# Substitutions in an antibody Fv against a bacterial DUF5615 domain-containing protein

Target, a bacterial DUF5615 domain-containing protein: MTVLLDENIPRKLKWRLIERGIEVVTVPEREWAGVKNGELLRRAEDEFDVLLTMDQGIEHQRNIASQALGIVIVVAPNNEYETLLPLVPEMEVALRQVKTGTVVFVVA

Starting Fv, numbered sequentially along VH and along VL: VH: EVQLQQPGPVLVKPGPSVKISCKASGFTFTKVYIHWVKQSHGKSLEWIGLVDPADGKTYYNQQFKGKATLTVDTSSSTAYMDLNSLTSEDSAVYYCTRSGIASKVIGVWGTGTTVTVSS VL: QIVLTQSPALMAASPGEKVTITCSVSSSVKTDYFHWYQQKSETSPKPWIYGASTPASGVPVRFSGSGSGTSYSLTISSMEAEDAATYYCQQYEGRLFTFGGGTKLEIK

Backbone model:
Amino acid sequence: MTVLLDENIPRKLKWRLIERGIEVVTVPEREWAGVKNGELLRRAEDEFDVLLTMDQGIEHQRNIASQALGIVIVVAPNNEYETLLPLVPEMEVALRQVKTGTVVFVVA
Amino acid sequence: EVQLQQPGPVLVKPGPSVKISCKASGFTFTKVYIHWVKQSHGKSLEWIGLVDPADGKTYYNQQFKGKATLTVDTSSSTAYMDLNSLTSEDSAVYYCTRSGIASKVIGVWGTGTTVTVSS
Amino acid sequence: QIVLTQSPALMAASPGEKVTITCSVSSSVKTDYFHWYQQKSETSPKPWIYGASTPASGVPVRFSGSGSGTSYSLTISSMEAEDAATYYCQQYEGRLFTFGGGTKLEIK
């Protein structure tokens, strides 16, 4: 399983997920920074199994059921590393459970 | 438990070749890269190359092309490194290691095999 | 081929001293592709600091990393006996991986 980490999630979280055995690549690593949600989803489904994001607008973007991609949306007061770090165990569970074409939420 | 198991020390003569095994367990062998690393004199680390077990493709450090050959047997989840034309310069500890295909972090190291090439 | 040059090759420090180890890279690399490893006697190396600046889980808070481009450092704010080890910098670019020559750190 390979996860694309959206640019609204702090890069430091990548390393915590990698330590848990989850393959993670960031949007900036692909040089996709600033790519709009529709195009981002189209690119991601070719290379990745799951998108991990804080952009709740993704849920309503295009027909997700037809995508070869699972989506995990993190809902938290802010995107600071210290705020998100306690959620890493719950993120791991969601990332391993999410099915292609579905959305799962991780809420603080 | 995630493991990369290698044989114990090997004593060989100059000239022929040696083949070192690396038995993987506790993870999906075809979803990682297997790397090999040489450590001379307990100090310097030299990356030899990697193999993708899914298709057998290999990528080598230029300094080791022609010296090392990396192969896999997916049915036994085992990687191999063959060192040819042995000289005393090949005496070292050799590690097999695992990285992610996308993340490429070398996070799992094998037990190491000491190769001693004696005259 | 990218060359990593560590300095010093060998040093000793008393308990409580600040330690700085440097790694120079022959051409600019991305911080996400730069890591530090620790190796103690009779053991395999292990990841110590990811992406130039993010300590691995379980690494004491006295360890930090910094740098970008061609110049990187590992700092121990207050040396302890258990920190005696050899430290390696490592980078990758494309499919090629390179290690530094190591810095052996001893306790006085």
């Amino acid at each position: 399983m390979t996860v694309l980490l959206d640019e609204n999630i702090p890069r430091k979280l990548k390393w915590r997920l990698i330590e848990r055995g989850i393959e993670v690549v960031t949007v900036p690593e692909r040089e996709w920074a600033g790519v709009k949600n529709g195009e981002l989803l189209r690119r991601a489904e070719d290379e990745f199994d799951v998108l991990l994001t804080m952009d709740q607008g993704i849920e309503h973007q295009r027909n997700i059921a037809s995508q070869a991609l699972g989506i995990v949306i993190v809902v938290a007061p802010n995107n600071e590393y210290e705020t998100l770090l306690p959620l890493v165990p719950e993120m791991e569970v969601a990332l391993r459970q999410v099915k292609t074409g579905t959305v799962v939420f991780v809420v603080a | 438990e995630v493991q990369l198991q290698q044989p114990g020390p090997v004593l060989v003569k100059p000239g022929p070749s040696v083949k070192i095994s690396c038995k993987a367990s506790g993870f999906t062998f075809t979803k990682v890269y297997i790397h090999w690393v040489k450590q001379s004199h307990g100090k310097s680390l030299e990356w030899i190359g990697l193999v993708d077990p899914a298709d057998g493709k290999t990528y080598y450090n230029q300094q080791f092309k022609g010296k090392a050959t990396l192969t896999v047997d997916t049915s036994s989840s085992t990687a191999y490194m063959d060192l040819n034309s042995l000289t005393s310069e090949d005496s070292a500890v050799y590690y097999c290691t695992r990285s992610g295909i996308a993340s490429k972090v070398i996070g799992v190291w094998g037990t190491g095999t000491t190769v001693t090439v004696s005259s | 081929q990218i060359v990593l040059t560590q300095s010093p090759a060998l040093m000793a420090a008393s308990p409580g001293e600040k330690v700085t180890i440097t790694c120079s890279v022959s051409s600019s690399v991305k911080t996400d592709y730069f890591h530090w490893y620790q190796q103690k006697s009779e053991t395999s190396p292990k990841p110590w600091i990811y992406g130039a600046s993010t300590p691995a889980s379980g690494v004491p808070v006295r360890f930090s990393g910094s740098g970008s481009g061609t110049s990187y450092s590992l700092t121990i704010s207050s040396m302890e006996a258990e920190d005696a080890a050899t430290y390696y910098c490592q980078q990758y670019e494309g499919r090629l991986f390179t290690f530094g020559g190591g810095t052996k750190l001893e306790i006085k």

Nothing here was measured experimentally; all structures and binding effects are computational predictions.

## VH Gly107→Val

With VH Gly107→Val, predicted binding came out about equal to that of the parent sequence, meaning the best design so far. This CDR-H3 glycine had no steady target contact. Valine only grazed target Ile18, while VH Ser103 stopped packing against that same residue. The parent was kept.

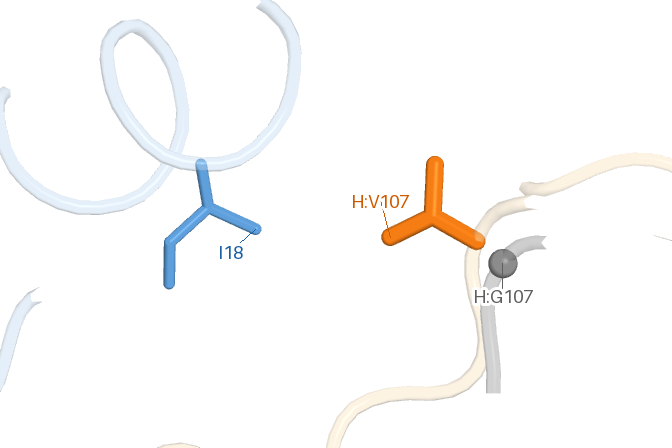
VH Gly107→Val near target Ile18, with the old side chain gray, the new one orange and target residues blue. Here and below, any dashes link polar atoms that lie close in one sampled model; a bond that most other predictions lack is treated as absent in the text.

## VH Ser103→Asp + VL Asp32→Pro + VL Thr54→Val + VL Ala56→Val

Once these substitutions were introduced, the Fv became a far weaker predicted binder, with no reliable bound pose. In the parent, VH Ser103 hydrogen-bonded to target Glu23, and VL Asp32 formed salt bridges with target Arg11 and Lys14. VL Thr54 lay against target Trp15, and VL Ala56 skimmed target Arg16 and Glu19. An aspartate beside Glu23 could have been repelled, and proline cannot form salt bridges, but neither effect was isolated.

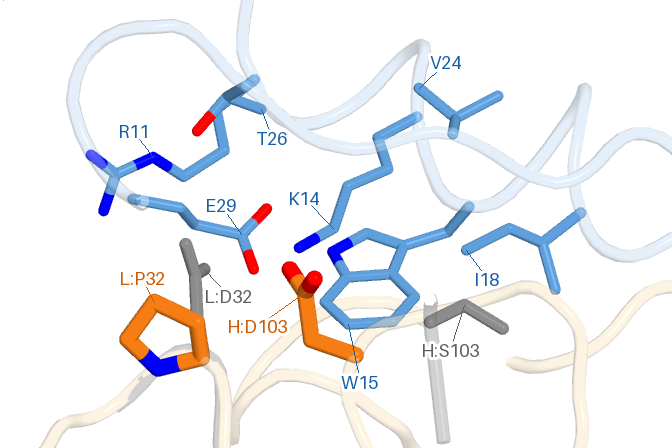
VH Ser103→Asp and VL Asp32→Pro overlaid on the parent pose, with target Arg11, Lys14 and Ile18.

## VH Ala102→Lys

With VH Ala102→Lys in place, the target was predicted to be engaged far worse than by the parent sequence. The CDR-H3 alanine had lightly touched target Glu23 and Val25. Lysine might seem a natural partner for the glutamate, yet the mutant could not be placed with confidence. Perhaps a long, charged side chain fitted poorly beside the strand carrying Val25.

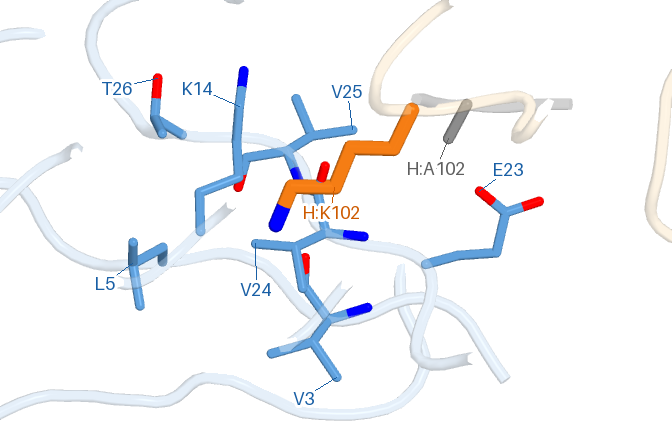
VH Ala102→Lys overlaid on the parent pose, with target Lys14, Glu23 and Val25.

## VL Thr31→Val

When the binder took on VL Thr31→Val, its modelled engagement with the target was preserved. Neither threonine nor the similarly shaped valine made steady contact from this CDR-L1 position, so the hydroxyl apparently mattered little. The parent stayed unchanged.

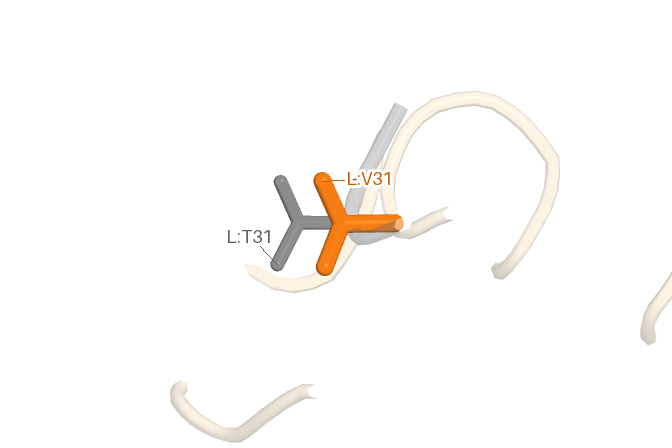
VL Thr31→Val, with no target residue close enough to draw.

## VL Asp32→Tyr + VL Tyr33→Arg + VL Ala56→Arg

Judged against the parent sequence, this combination conferred greatly diminished predicted binding and left no dependable pose. It removed the carboxylate that paired with target Arg11 and Lys14. It also put arginines where VL Tyr33 had brushed target Glu29 and VL Ala56 had brushed target Arg16 and Glu19. A more positive VL plausibly suited the basic residues of this helix poorly.

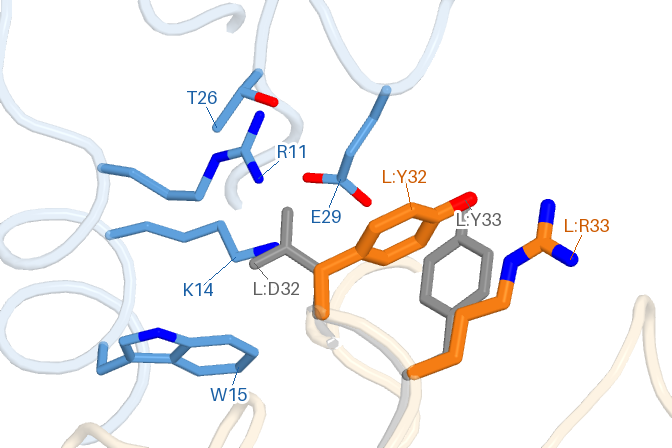
VL Asp32→Tyr and VL Tyr33→Arg overlaid on the parent pose, with target Arg11, Lys14 and Glu29.

## VL Lys30→Ala + VL Tyr50→Arg + VL Thr54→Leu

This mutant was evaluated next and was computed to be a far looser binder than the parent sequence. VL Lys30 had no steady contact, but the framework residue VL Tyr50 had rested against target Trp15 and Glu19 and hydrogen-bonded to the latter. Arginine removed that aromatic ring, while leucine added bulk at VL position 54, also beside Trp15. Either could have hurt, and no trustworthy pose emerged to distinguish them.

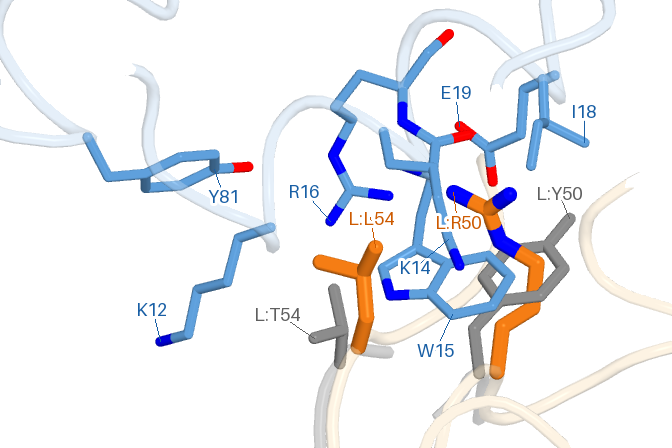
VL Thr54→Leu and VL Tyr50→Arg overlaid on the parent pose, with target Lys12, Trp15 and Glu19.

## VL Lys30→Asp + VL Tyr50→Arg + VL Gly51→Ala + VL Tyr92→Asp

With these substitutions, predicted binding came out far weaker than for the parent sequence, and the pose was again uncertain. VL Lys30 and VL Tyr92 had no steady target contacts, and VL Gly51 only just reached target Trp15. The loss of VL Tyr50, shared with the previous mutant, was therefore the leading suspect.

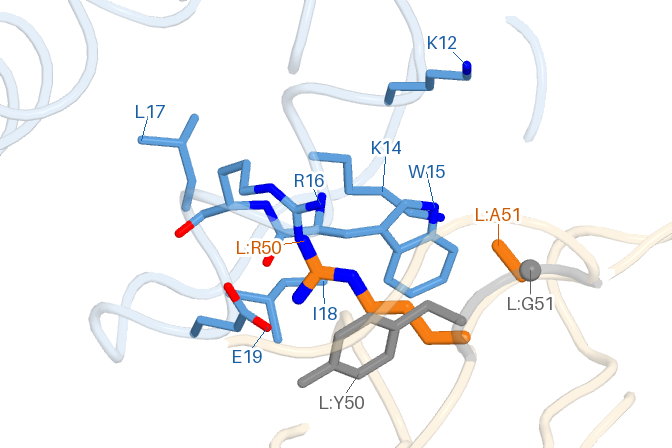
VL Tyr50→Arg and VL Gly51→Ala overlaid on the parent pose, with target Trp15, Arg16 and Glu19.

## VL Asp32→Arg

Once VL Asp32→Arg was introduced alone, the Fv became a far weaker predicted binder that could not be positioned reliably. The aspartate had sat near the like charge of target Glu29, a conflict that arginine might have relieved. However, its salt bridges with target Arg11 and Lys14 apparently mattered more, and arginine would have faced both with a positive charge.

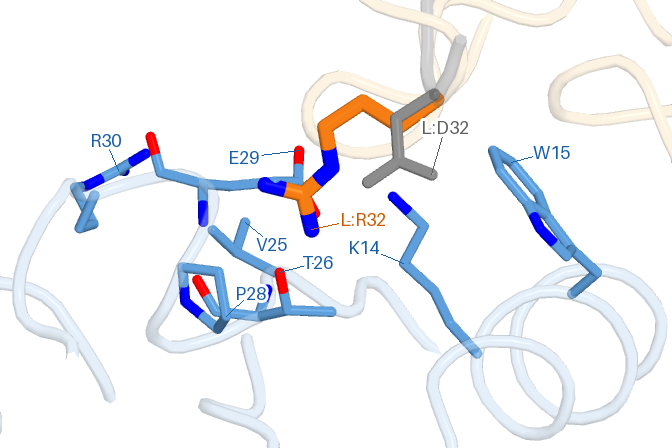
VL Asp32→Arg overlaid on the parent pose, with target Lys14, Trp15 and Glu29.

## VL Tyr50→Thr

With VL Tyr50→Thr in place, modelled engagement was far worse than for the parent sequence, with no convincing pose. Threonine kept a hydroxyl but was probably too short to cover target Trp15 or reach target Glu19. Replacing this tyrosine was thus costly even without adding a charge, and the starting design remained the parent.

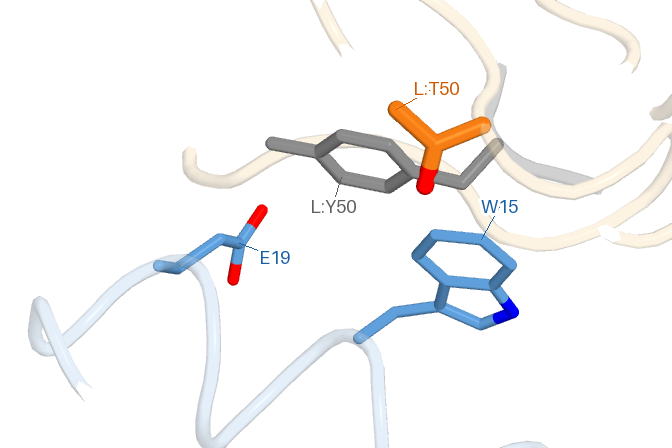
VL Tyr50→Thr overlaid on the parent pose, with target Trp15 and Glu19.

## VH Gly100→Leu + VL Thr31→Val + VL Pro55→Leu

When the binder took on these substitutions, its predicted engagement was enhanced. In CDR-H3, VH Gly100 had scarcely reached target Glu23, whereas leucine packed against target Ile18, Gly21 and Glu23, where the helix runs into a loop. VL Leu55 kept the backbone hydrogen bond to target Arg16, VL Val31 made no steady contact, and VL Asp32 gained packing against target Trp15.

The surface covered by VH Leu100 was the likeliest explanation, although it was not tested alone. The mutant became the parent sequence with all three substitutions.

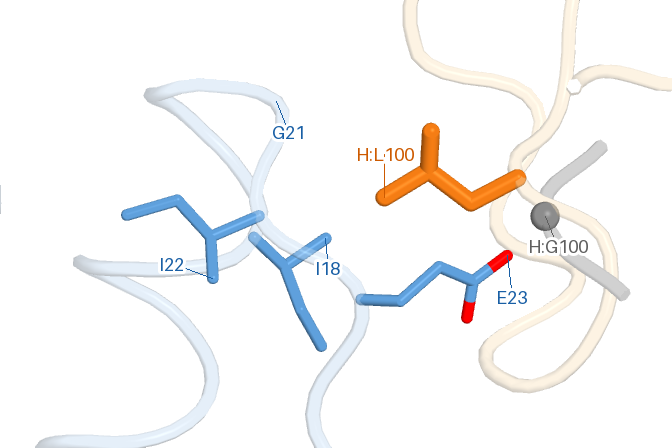
VH Gly100→Leu with target Ile18, Gly21, Ile22 and Glu23.

## VH Ile101→Val + VH Val105→Asn + VL Tyr50→Phe + VL Thr54→Ser

Judged against the new parent sequence, this set conferred sharply diminished predicted binding. VL Phe50 still lay against target Trp15 and Glu19 but lacked the hydroxyl to hydrogen-bond with Glu19. VL Ser54 kept its contact with target Trp15 but lost target Lys12, and VH Asn105 put a polar amide against the hydrophobic target residues Trp15 and Ile18. VH Val101 retained the backbone hydrogen bond to target Glu23.

Elsewhere, VL Gly51 gained a backbone hydrogen bond to target Arg11, while VL Asp32 stopped packing against Trp15. The missing tyrosine hydroxyl and poorer nonpolar fit may both have contributed. None of these substitutions was kept.

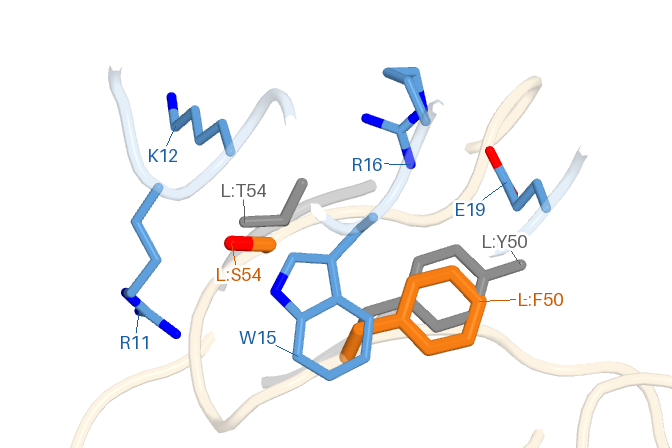
VL Tyr50→Phe and VL Thr54→Ser with target Lys12, Trp15 and Glu19.

## VH Ala102→Ile

VH Ala102→Ile was evaluated alone, and the result was a tighter predicted binder than the parent sequence. The alanine had by then acquired a backbone hydrogen bond to target Glu23. Isoleucine kept it and added packing against target Glu23 and Val25, although VL Leu55 lost its backbone bond to target Arg16. A branched, nonpolar side chain seemed to suit this surface, consistent with the earlier poor result for lysine. The substitution was carried forward.

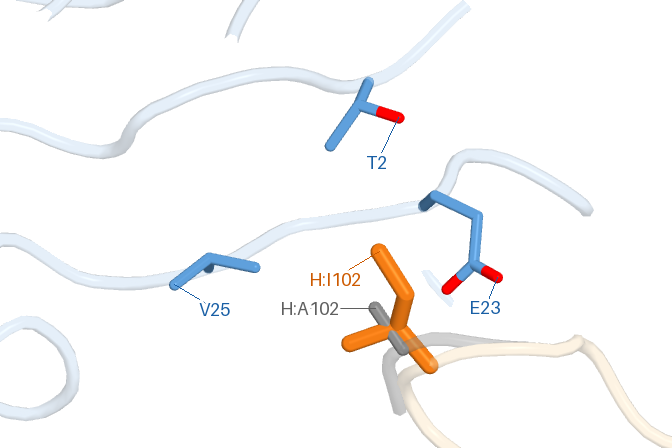
VH Ala102→Ile with target Thr2, Glu23 and Val25.

## VH Leu100→Ile + VH Ile101→Pro + VH Ile102→Arg

With these CDR-H3 substitutions, computed binding came out far weaker than for the parent sequence, and no reliable pose remained. All three parent residues had contacted target Glu23. Proline lacks an amide hydrogen and restricts the backbone, so it may have disrupted the hydrogen bonding there. Arginine echoed the earlier lysine at VH position 102, and isoleucine altered the shape facing target Ile18. Their effects could not be separated.

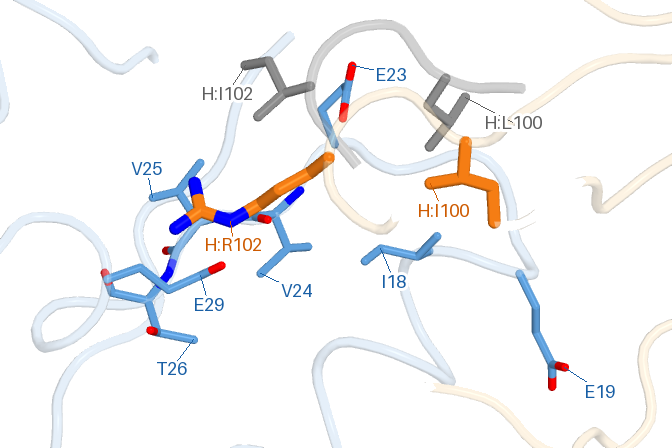
VH Ile102→Arg and VH Leu100→Ile overlaid on the parent pose, with target Ile18, Glu23 and Val25.

## VH Ala54→Lys + VH Gly107→Val + VL Tyr33→Asn + VL Tyr92→His

Once these substitutions were introduced, the Fv became a tighter predicted binder. VH Val107 packed against target Glu19, where glycine had offered no steady contact, and VH Leu100 extended its packing to target Ile22. The other three positions had no steady target contact before or after.

The valine alone had been neutral in the starting design. It may have benefited from the altered CDR-H3, or the other substitutions may have helped in ways the contacts did not explain. All four entered the parent sequence.

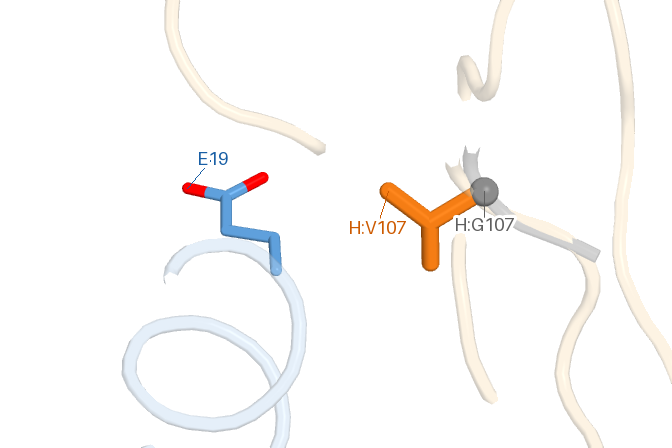
VH Gly107→Val with target Glu19.

## VH Arg98→Gln

With VH Arg98→Gln in place, the target was predicted to be engaged about as well as by the parent sequence. This CDR-H3 arginine had only grazed target Gly21, and glutamine made no steady contact. VH Ser103 lost its side-chain hydrogen bond to target Glu23 at no evident cost. The parent was retained.

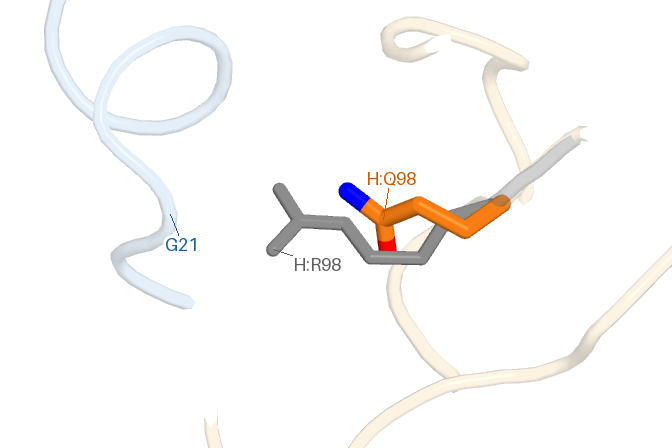
VH Arg98→Gln with target Gly21.

## The final design and what the predictions favored

The best design carried VH Ala54→Lys + Gly100→Leu + Ala102→Ile + Gly107→Val and VL Thr31→Val + Tyr33→Asn + Pro55→Leu + Tyr92→His. It was predicted to bind far better than the starting Fv, with a confidently modelled interface.

Final Fv: VH: EVQLQQPGPVLVKPGPSVKISCKASGFTFTKVYIHWVKQSHGKSLEWIGLVDPKDGKTYYNQQFKGKATLTVDTSSSTAYMDLNSLTSEDSAVYYCTRSLIISKVIVVWGTGTTVTVSS VL: QIVLTQSPALMAASPGEKVTITCSVSSSVKVDNFHWYQQKSETSPKPWIYGASTLASGVPVRFSGSGSGTSYSLTISSMEAEDAATYYCQQHEGRLFTFGGGTKLEIK

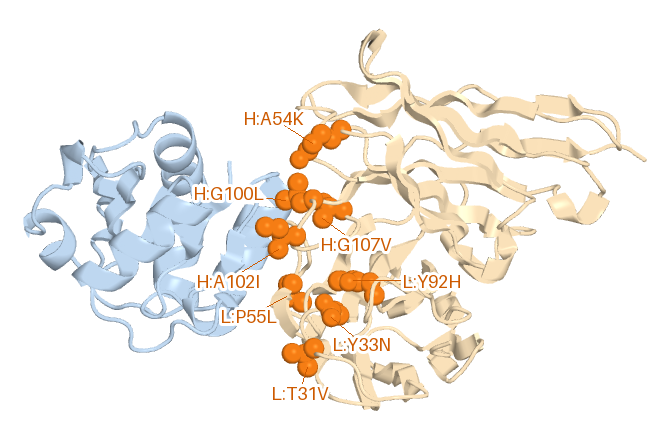
The whole final complex, with the target pale blue, the binder pale orange and side chains that differ from the start as orange spheres.

In VH, the predictions favored nonpolar CDR-H3 side chains: Leu100 over target Ile18 and the loop from Gly21 to Glu23, Ile102 against target Val25, Val105 on target Trp15 and, less certainly, Val107 against target Glu19. Backbone hydrogen bonds joined VH positions 101 to 103 to target Glu23.

In VL, they favored an acidic residue at position 32 for target Arg11 and Lys14, and tyrosine at position 50, with its ring on target Trp15 and its hydroxyl at target Glu19. VL His35 and VL Thr54 completed the packing around Trp15, and VL Ser57 added a backbone hydrogen bond to Glu19.

The clearest things to avoid were lysine at VH position 102, charge reversal at VL position 32 and a small residue at VL position 50. Proline or aspartate beside target Glu23 and a polar replacement for VH Val105 also looked unfavorable, though these were tested only in combination with other substitutions.